# Tuning a minibinder against ribosomal protein L29

The target is 50S ribosomal protein L29 from Mycobacterium sp.

Target sequence: MTAQENALIDQSHPSALERMDESALRDLQARLRQAREKNFSLLRRQGAARVEAEGARGAAQPANERRGEKVDVIDEALARVSERLDAVRDAE

Starting binder sequence: SLSEEEIEEIAEILAEELEEAMKRGGFEALIRLIREMRREISRRFSRRVRHRLGLRLSKDLFFNIGPEFSDEELKEVRDEFYDIVD

Predicted complex (target, then binder):
Amino acid sequence: MTAQENALIDQSHPSALERMDESALRDLQARLRQAREKNFSLLRRQGAARVEAEGARGAAQPANERRGEKVDVIDEALARVSERLDAVRDAE
Amino acid sequence: SLSEEEIEEIAEILAEELEEAMKRGGFEALIRLIREMRREISRRFSRRVRHRLGLRLSKDLFFNIGPEFSDEELKEVRDEFYDIVD
Repeated sequence: MTAQENALIDQSHPSALERMDESALRDLQARLRQAREKNFSLLRRQGAARVEAEGARGAAQPANERRGEKVDVIDEALARVSERLDAVRDAE
Repeated sequence: SLSEEEIEEIAEILAEELEEAMKRGGFEALIRLIREMRREISRRFSRRVRHRLGLRLSKDLFFNIGPEFSDEELKEVRDEFYDIVD
């Protein structure tokens, strides 16, 4: 995880989200989505290279697992942010 | 409400169905099925479950068949899944 990604995850903790208004939550959601898309782009390129380089199939699998774990962490944060957005909007 | 394990299981089943649609009918069949799944997911599940299910489903799909998409196709698929979570 980059320092920038760690900062985004830190901002998405439940206690931090309680202090955010709708605009801040939307901004955080957009930033988390952008980070997610970057990780998907890297995963796609690694998958294509893996298929072409059959002899390295086993060697690339741990890197793909670590990429999947980063997406899992981002997705946990996105779920919390989206739920908080729902709660803020419902309360009006 | 559904557990995280149940959501993961549902997402795996749906991702396999999307993979088969892509194999048989290409991108057009895939996107058509994604849209049908969006309607069913919206009908069957709460917003909380939809957020988690949509994220897991798209991750499983992109991890398995993402290399087969063009950049434009990848963007269109991602937009469909973000509509599920919104």

All structures and binding outcomes here are computed predictions, not measurements.

## L55V+F69W

Q: What's L55V+F69W likely to do to binding?

A: Likely diminish it. L55, on the binder's third helix, rests against target R36, D75, L78 and A79 and makes a backbone hydrogen bond to R36. The shorter valine reaches only D75. In a binder loop, F69 just grazes target R44, while W69 forms a backbone hydrogen bond to it.

The binder also shifts, and its R47 loses a salt bridge to target D90. Either mutation could be responsible, and the starting sequence remains the working design.

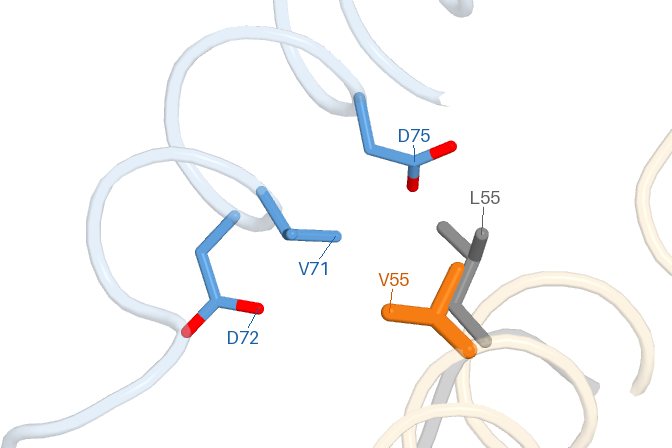
L55V near target V71, D72 and D75, with the old binder laid onto the new pose, the old side chain gray, the new one orange and target residues blue. Each close-up shows one of several predicted models, with close polar atoms joined by dashes; the text counts only contacts that most of the models share.

## R52K

Q: What's the predicted effect of R52K on binding?

A: Negative. Binder R52, on helix 3, touches target A79 and forms a salt bridge with E83. Lysine keeps the A79 contact but loses the bridge. The charge is unchanged, so arginine's longer reach and broad, hydrogen-bonding tip probably matter.

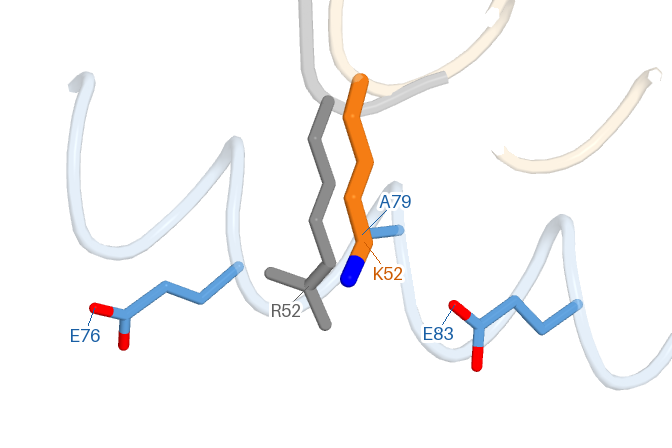
R52K beside target E76, A79 and E83.

## K59L

Q: Can you tell me whether K59L damages the interface?

A: Yes, binding likely suffers badly. Binder K59, on helix 3, lies against target G68 and V71 and pairs its charge with D72. Leucine cannot make that salt bridge, a plausible cause, but the variant has no reliable predicted placement, so its contacts are unknown.

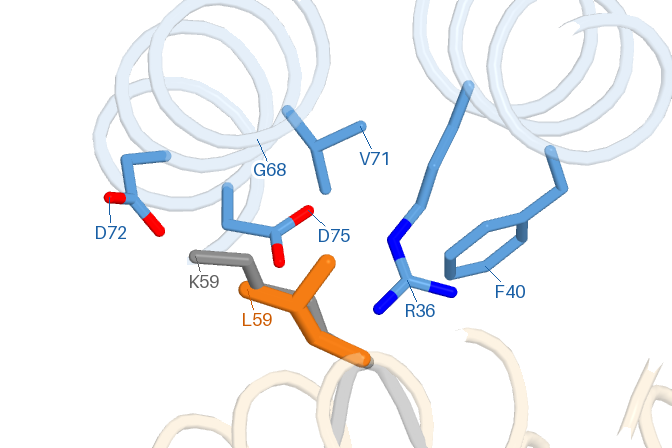
K59L laid onto the working design's pose, near target G68, V71 and D72.

## R78L

Q: What's R78L likely to do to binding?

A: Likely enhance it. On binder helix 4, both arginine and leucine sit against target E37 and F40. After the swap, binder F62 also reaches target L43 and R44.

The arginine makes no salt bridge to target E37, so its charge may be of little use here, while a compact hydrophobic side chain suits the ring of F40. R78L joins the working design.

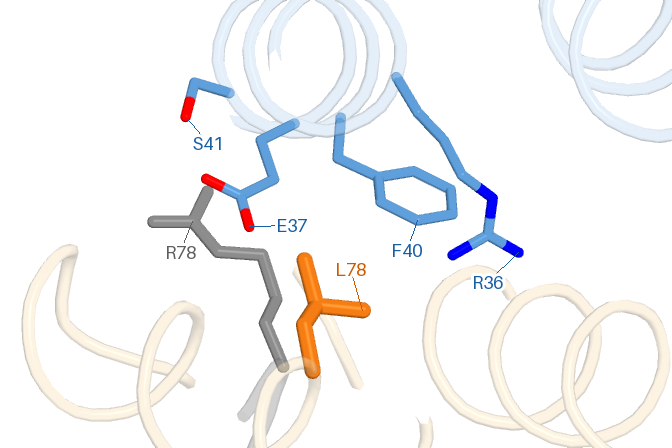
R78L among target R36, E37, F40 and S41.

## F63M

Q: What's the expected effect of F63M?

A: Neutral. Binder F63, on helix 3, contacts target L43, N64 and G68, whereas methionine only brushes L43. Binder H51 also loses its packing against target D86. These losses don't explain why the variant fares about the same. The working design keeps F63.

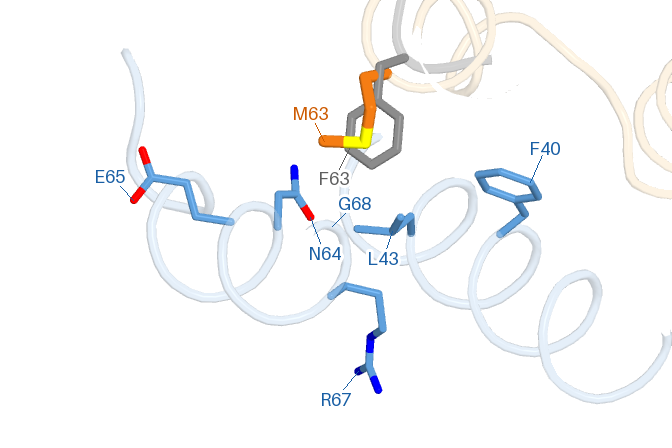
F63M with target F40, L43, N64 and G68.

## L2M+F62L

Q: Does L2M+F62L damage the interface?

A: No, it likely benefits binding greatly. Binder position 2, in a loop, has no lasting target contact as either residue. On helix 3, F62 touches target F40, L43 and R44, and L62 keeps only F40. However, binder F63 now reaches target F40 and R67, and binder L74 meets target S41. Binder D79 also no longer sits near the like charge of target E37, though binder H51 loses packing against target D86.

The smaller leucine may let its neighbors settle around target F40, but neither mutation is tested alone. Both join R78L in the working design.

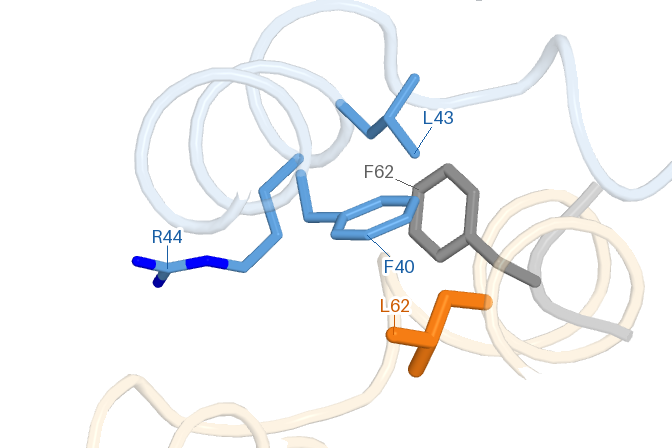
F62L next to target F40, L43 and R44.

## H51T+F69L

Q: What's H51T+F69L likely to do to binding?

A: Likely weaken it. Binder H51, on helix 3, lies against target S82 and E83 and hydrogen-bonds to D86. Threonine trades all that for a contact with target A79. In the binder loop, L69 replaces a glancing touch on target R44 with a backbone hydrogen bond. Binder R48, R52 and L55 each lose some packing too, and the blame can't be divided between the mutations.

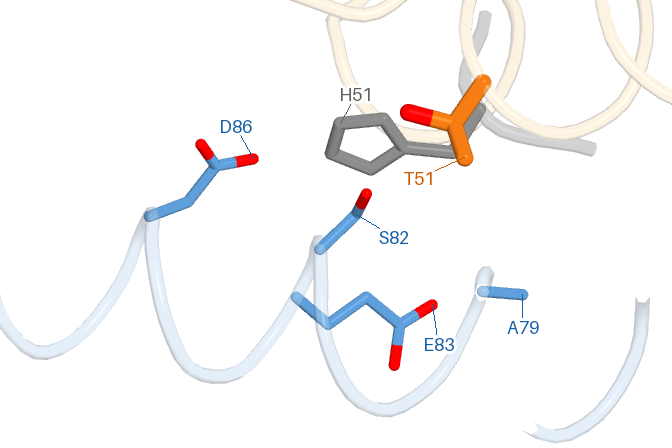
H51T facing target A79, S82, E83 and D86.

## G66A

Q: What's the predicted effect of G66A?

A: Negative. Binder G66, on helix 3, makes no steady contact, and alanine only skims target F40 and R44. Meanwhile binder F63 lets go of target F40 and R67, and binder L55 stops packing against target R36. Even an added methyl group may disturb the fit here.

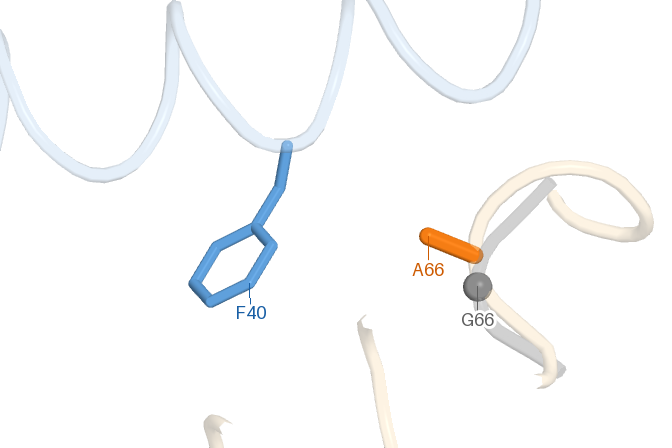
G66A near target F40.

## E12M+F69M

Q: Can you tell me whether E12M+F69M harms the interface?

A: Yes, binding likely suffers. Position 12, on binder helix 1, has no regular target contact before or after. In the loop, M69 makes a backbone hydrogen bond to target R44, which F69 hardly touches. Yet binder H51, L55 and P67 lose their packing against target E83, A79 and R44, respectively. The loop mutation is the closer suspect, though E12M can't be excluded.

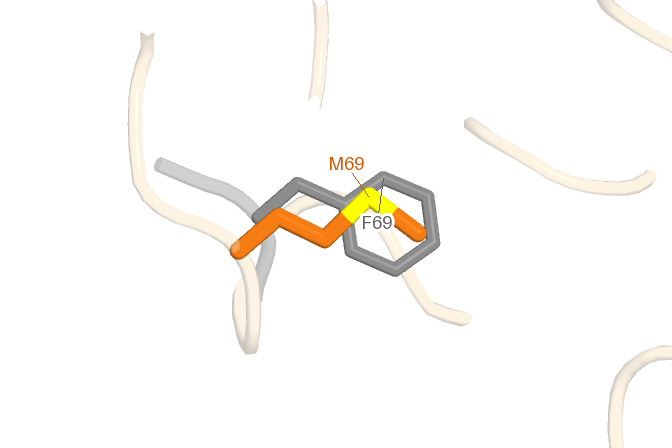
F69M, with no target residue close enough to draw.

## L55Y

Q: What's L55Y likely to do to binding?

A: Likely diminish it. Tyrosine keeps this helix 3 position's backbone hydrogen bond to target R36 and its contacts with D75 and L78, and adds a hydrogen bond to R33. It gives up packing against target R36 and A79, however, and binder K59 parts from target F40. Together with the earlier valine variant, this suggests a site sized for leucine.

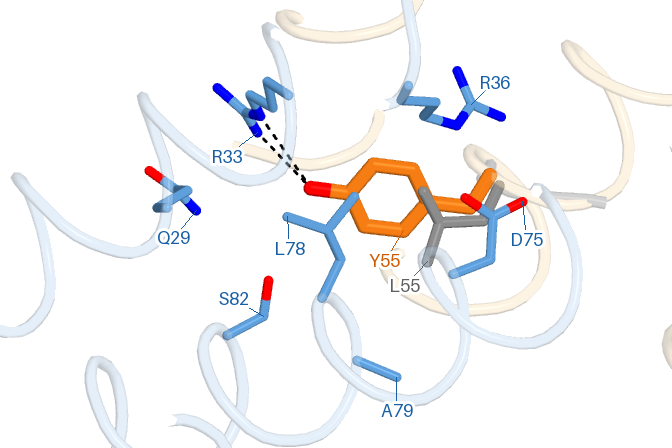
L55Y surrounded by target R33, R36, D75, L78 and A79.

## R52W+D71Y

Q: Briefly, what's the predicted effect of R52W+D71Y?

A: Strongly negative. In the working design, binder R52 forms salt bridges with target E76 and E83, and binder D71, on helix 4, forms one with target R44. Neutral aromatic rings can't replace those pairings: W52 finds no stable contact, Y71 lands against target D72, and the binder shifts. The charge pairs probably help hold it in register, though their separate shares are unknown.

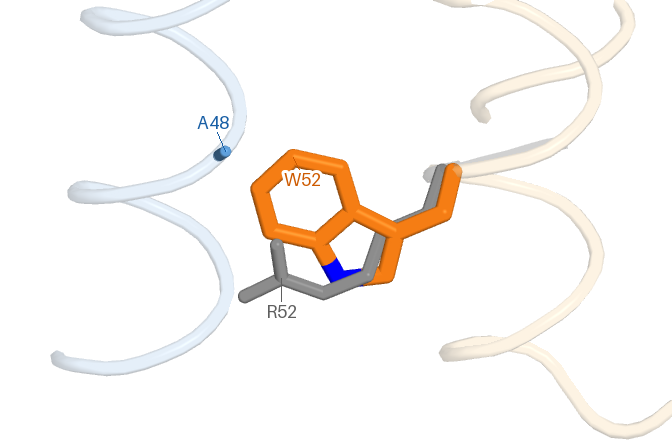
R52W near target A48, with the old binder laid onto the new pose.

## L78W

Q: Does L78W damage the interface?

A: Yes, binding likely suffers a great deal. Tryptophan touches target E37 and F40 just as leucine does. One turn away on helix 4, though, binder L74 leaves target F40 and S41 for R44, and binder F63 loses target R67. The large ring probably crowds its neighbors, so hydrophobic character alone seems insufficient.

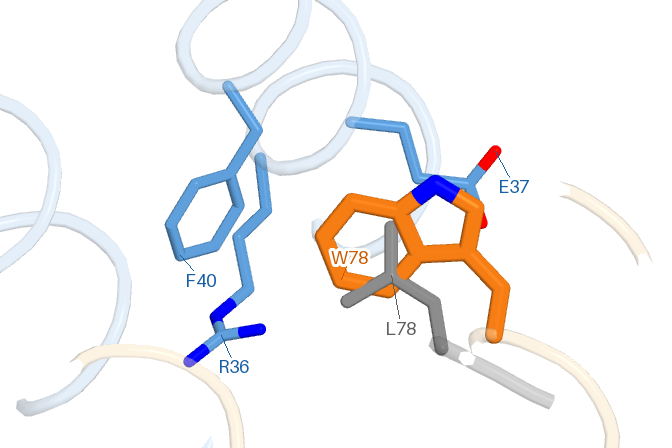
L78W beside target R36, E37 and F40.

## F69L

Q: What's F69L alone likely to do to binding?

A: Likely diminish it sharply. The binder loop again exchanges a faint touch on target R44 for a backbone hydrogen bond, and binder D71 gains a salt bridge to target R45. Against that, binder R48, L55 and F63 lose packing, and binder R47 approaches the like charge of target R89.

Every variant replacing F69 gains that backbone bond and fares worse, so phenylalanine may support a loop shape that positions the helices. The contacts don't explain why H51T+F69L shows a milder drop.

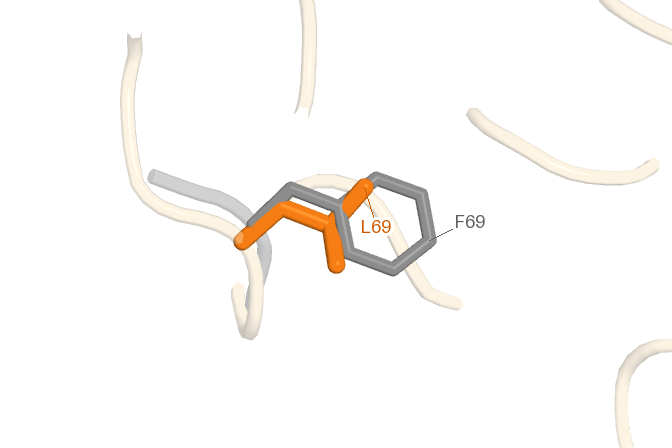
F69L, with no target residue near enough to show.

## L62V+Y82L

Q: In short, what's the expected effect of L62V+Y82L?

A: Strongly negative. Binder V62 touches target F40, as leucine does. On helix 4, binder Y82 leans on target R33 and hydrogen-bonds to R36. L82 stays against R33 and adds a backbone hydrogen bond there, but loses the bond to R36. The missing tyrosine hydroxyl could be the cause, as could valine's shorter reach and poorer fit in helices.

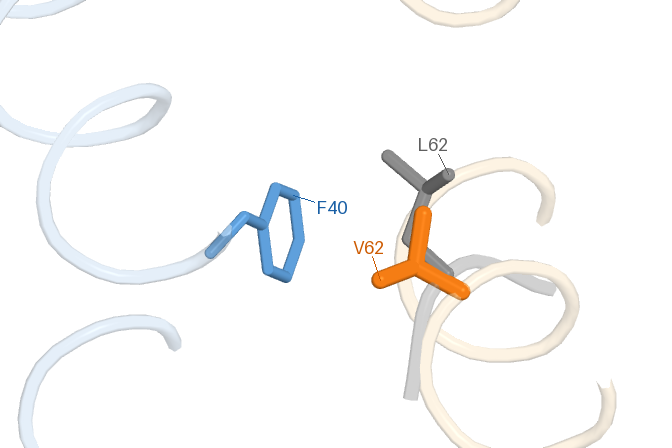
L62V against target F40.

## I65L

Q: Can you tell me whether I65L damages the interface?

A: Yes, binding likely suffers severely. Binder I65, on helix 3, has no consistent target contact, and the leucine variant can't be placed on the target with confidence. The contacts offer no explanation for so large an effect from a change in branching.

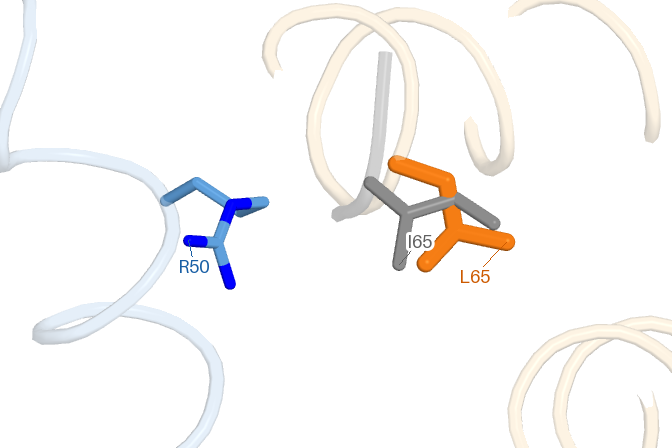
I65L laid onto the working design's pose, near target R50.

## H51N

Q: What's H51N likely to do to binding?

A: Likely reduce it. Asparagine only grazes target L78, A79 and S82, giving up histidine's hydrogen bond to D86 and its firm contact with S82 and E83. Nearby on helix 3, binder R52 and L55 also lose packing. Like threonine, asparagine is polar but perhaps too small to stand in for the ring.

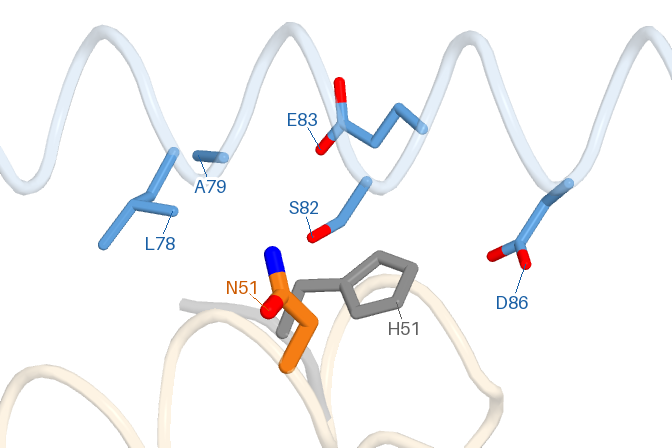
H51N facing target L78, A79, S82, E83 and D86.

## S58N

Q: What's the predicted effect of S58N, briefly?

A: Strongly negative. Both serine and asparagine hydrogen-bond to target R36 from binder helix 3. Along that helix, however, binder R48 and H51 lose packing against target E83, and binder L55 loses target A79. Fitting a larger side chain into the same bond may nudge the helix out of place.

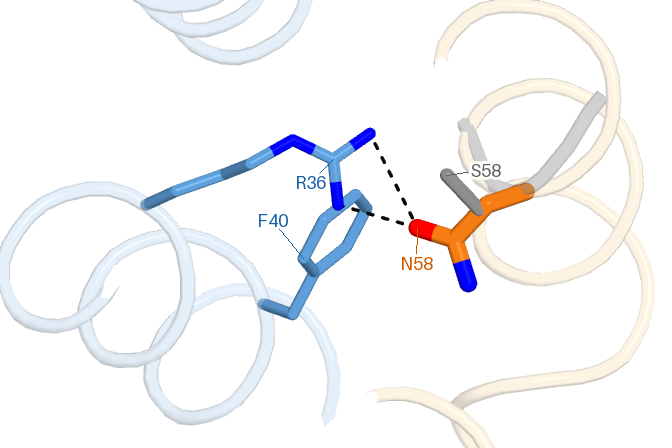
S58N with target R36 and F40.

## I65E

Q: Does I65E harm the interface?

A: Yes, binding likely suffers. Neither residue at this helix 3 position holds a target contact, yet binder L55 and P67 lose packing against target R36 and R44, respectively. With leucine also disfavored, isoleucine's shape may support the binder's own structure. Why glutamate costs less than leucine is unclear.

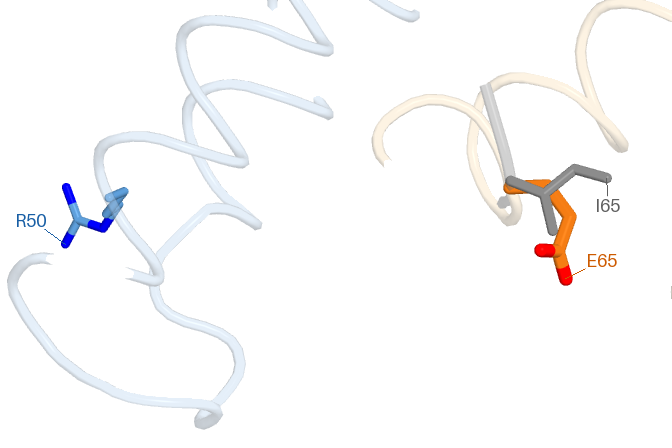
I65E near target R50.

## The final design: L2M+F62L+R78L

The best design overall carries L2M+F62L+R78L. It is predicted to bind far better than the starting binder, and its interface is modelled with confidence.

Final sequence: SMSEEEIEEIAEILAEELEEAMKRGGFEALIRLIREMRREISRRFSRRVRHRLGLRLSKDLLFNIGPEFSDEELKEVLDEFYDIVD

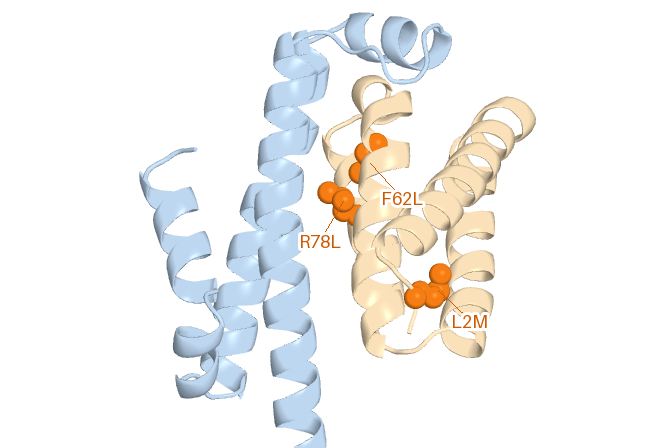
The final complex, with the target pale blue, the binder pale orange and the side chains changed by L2M+F62L+R78L as orange spheres.

## What this target wants from a binder

The predictions favor a hydrophobic cluster around target F40, supplied by binder L62, F63, L74 and L78 on helices 3 and 4. Moderate size seems best: leucine beats both arginine and tryptophan at 78, and it is favored at 62, though only in paired mutations. Position 63 tolerates methionine.

Around that cluster, the favored design matches the target's charges. Binder R47, R48, R52 and K59 pair with the target's acidic stretch from D72 to D90, while binder D71 meets target R44. The predictions also prefer binder histidine at 51 for target D86, leucine at 55 between target R36 and A79, and a small serine at 58 for target R36, which binder Y82 also hydrogen-bonds.

They disfavor removing salt bridges, adding bulk at binder positions 55, 58, 66 or 78, and replacing binder I65 or F69, which appear to matter despite having little contact with the target. In these models, a new hydrogen bond is a poor trade when the surrounding packing loosens.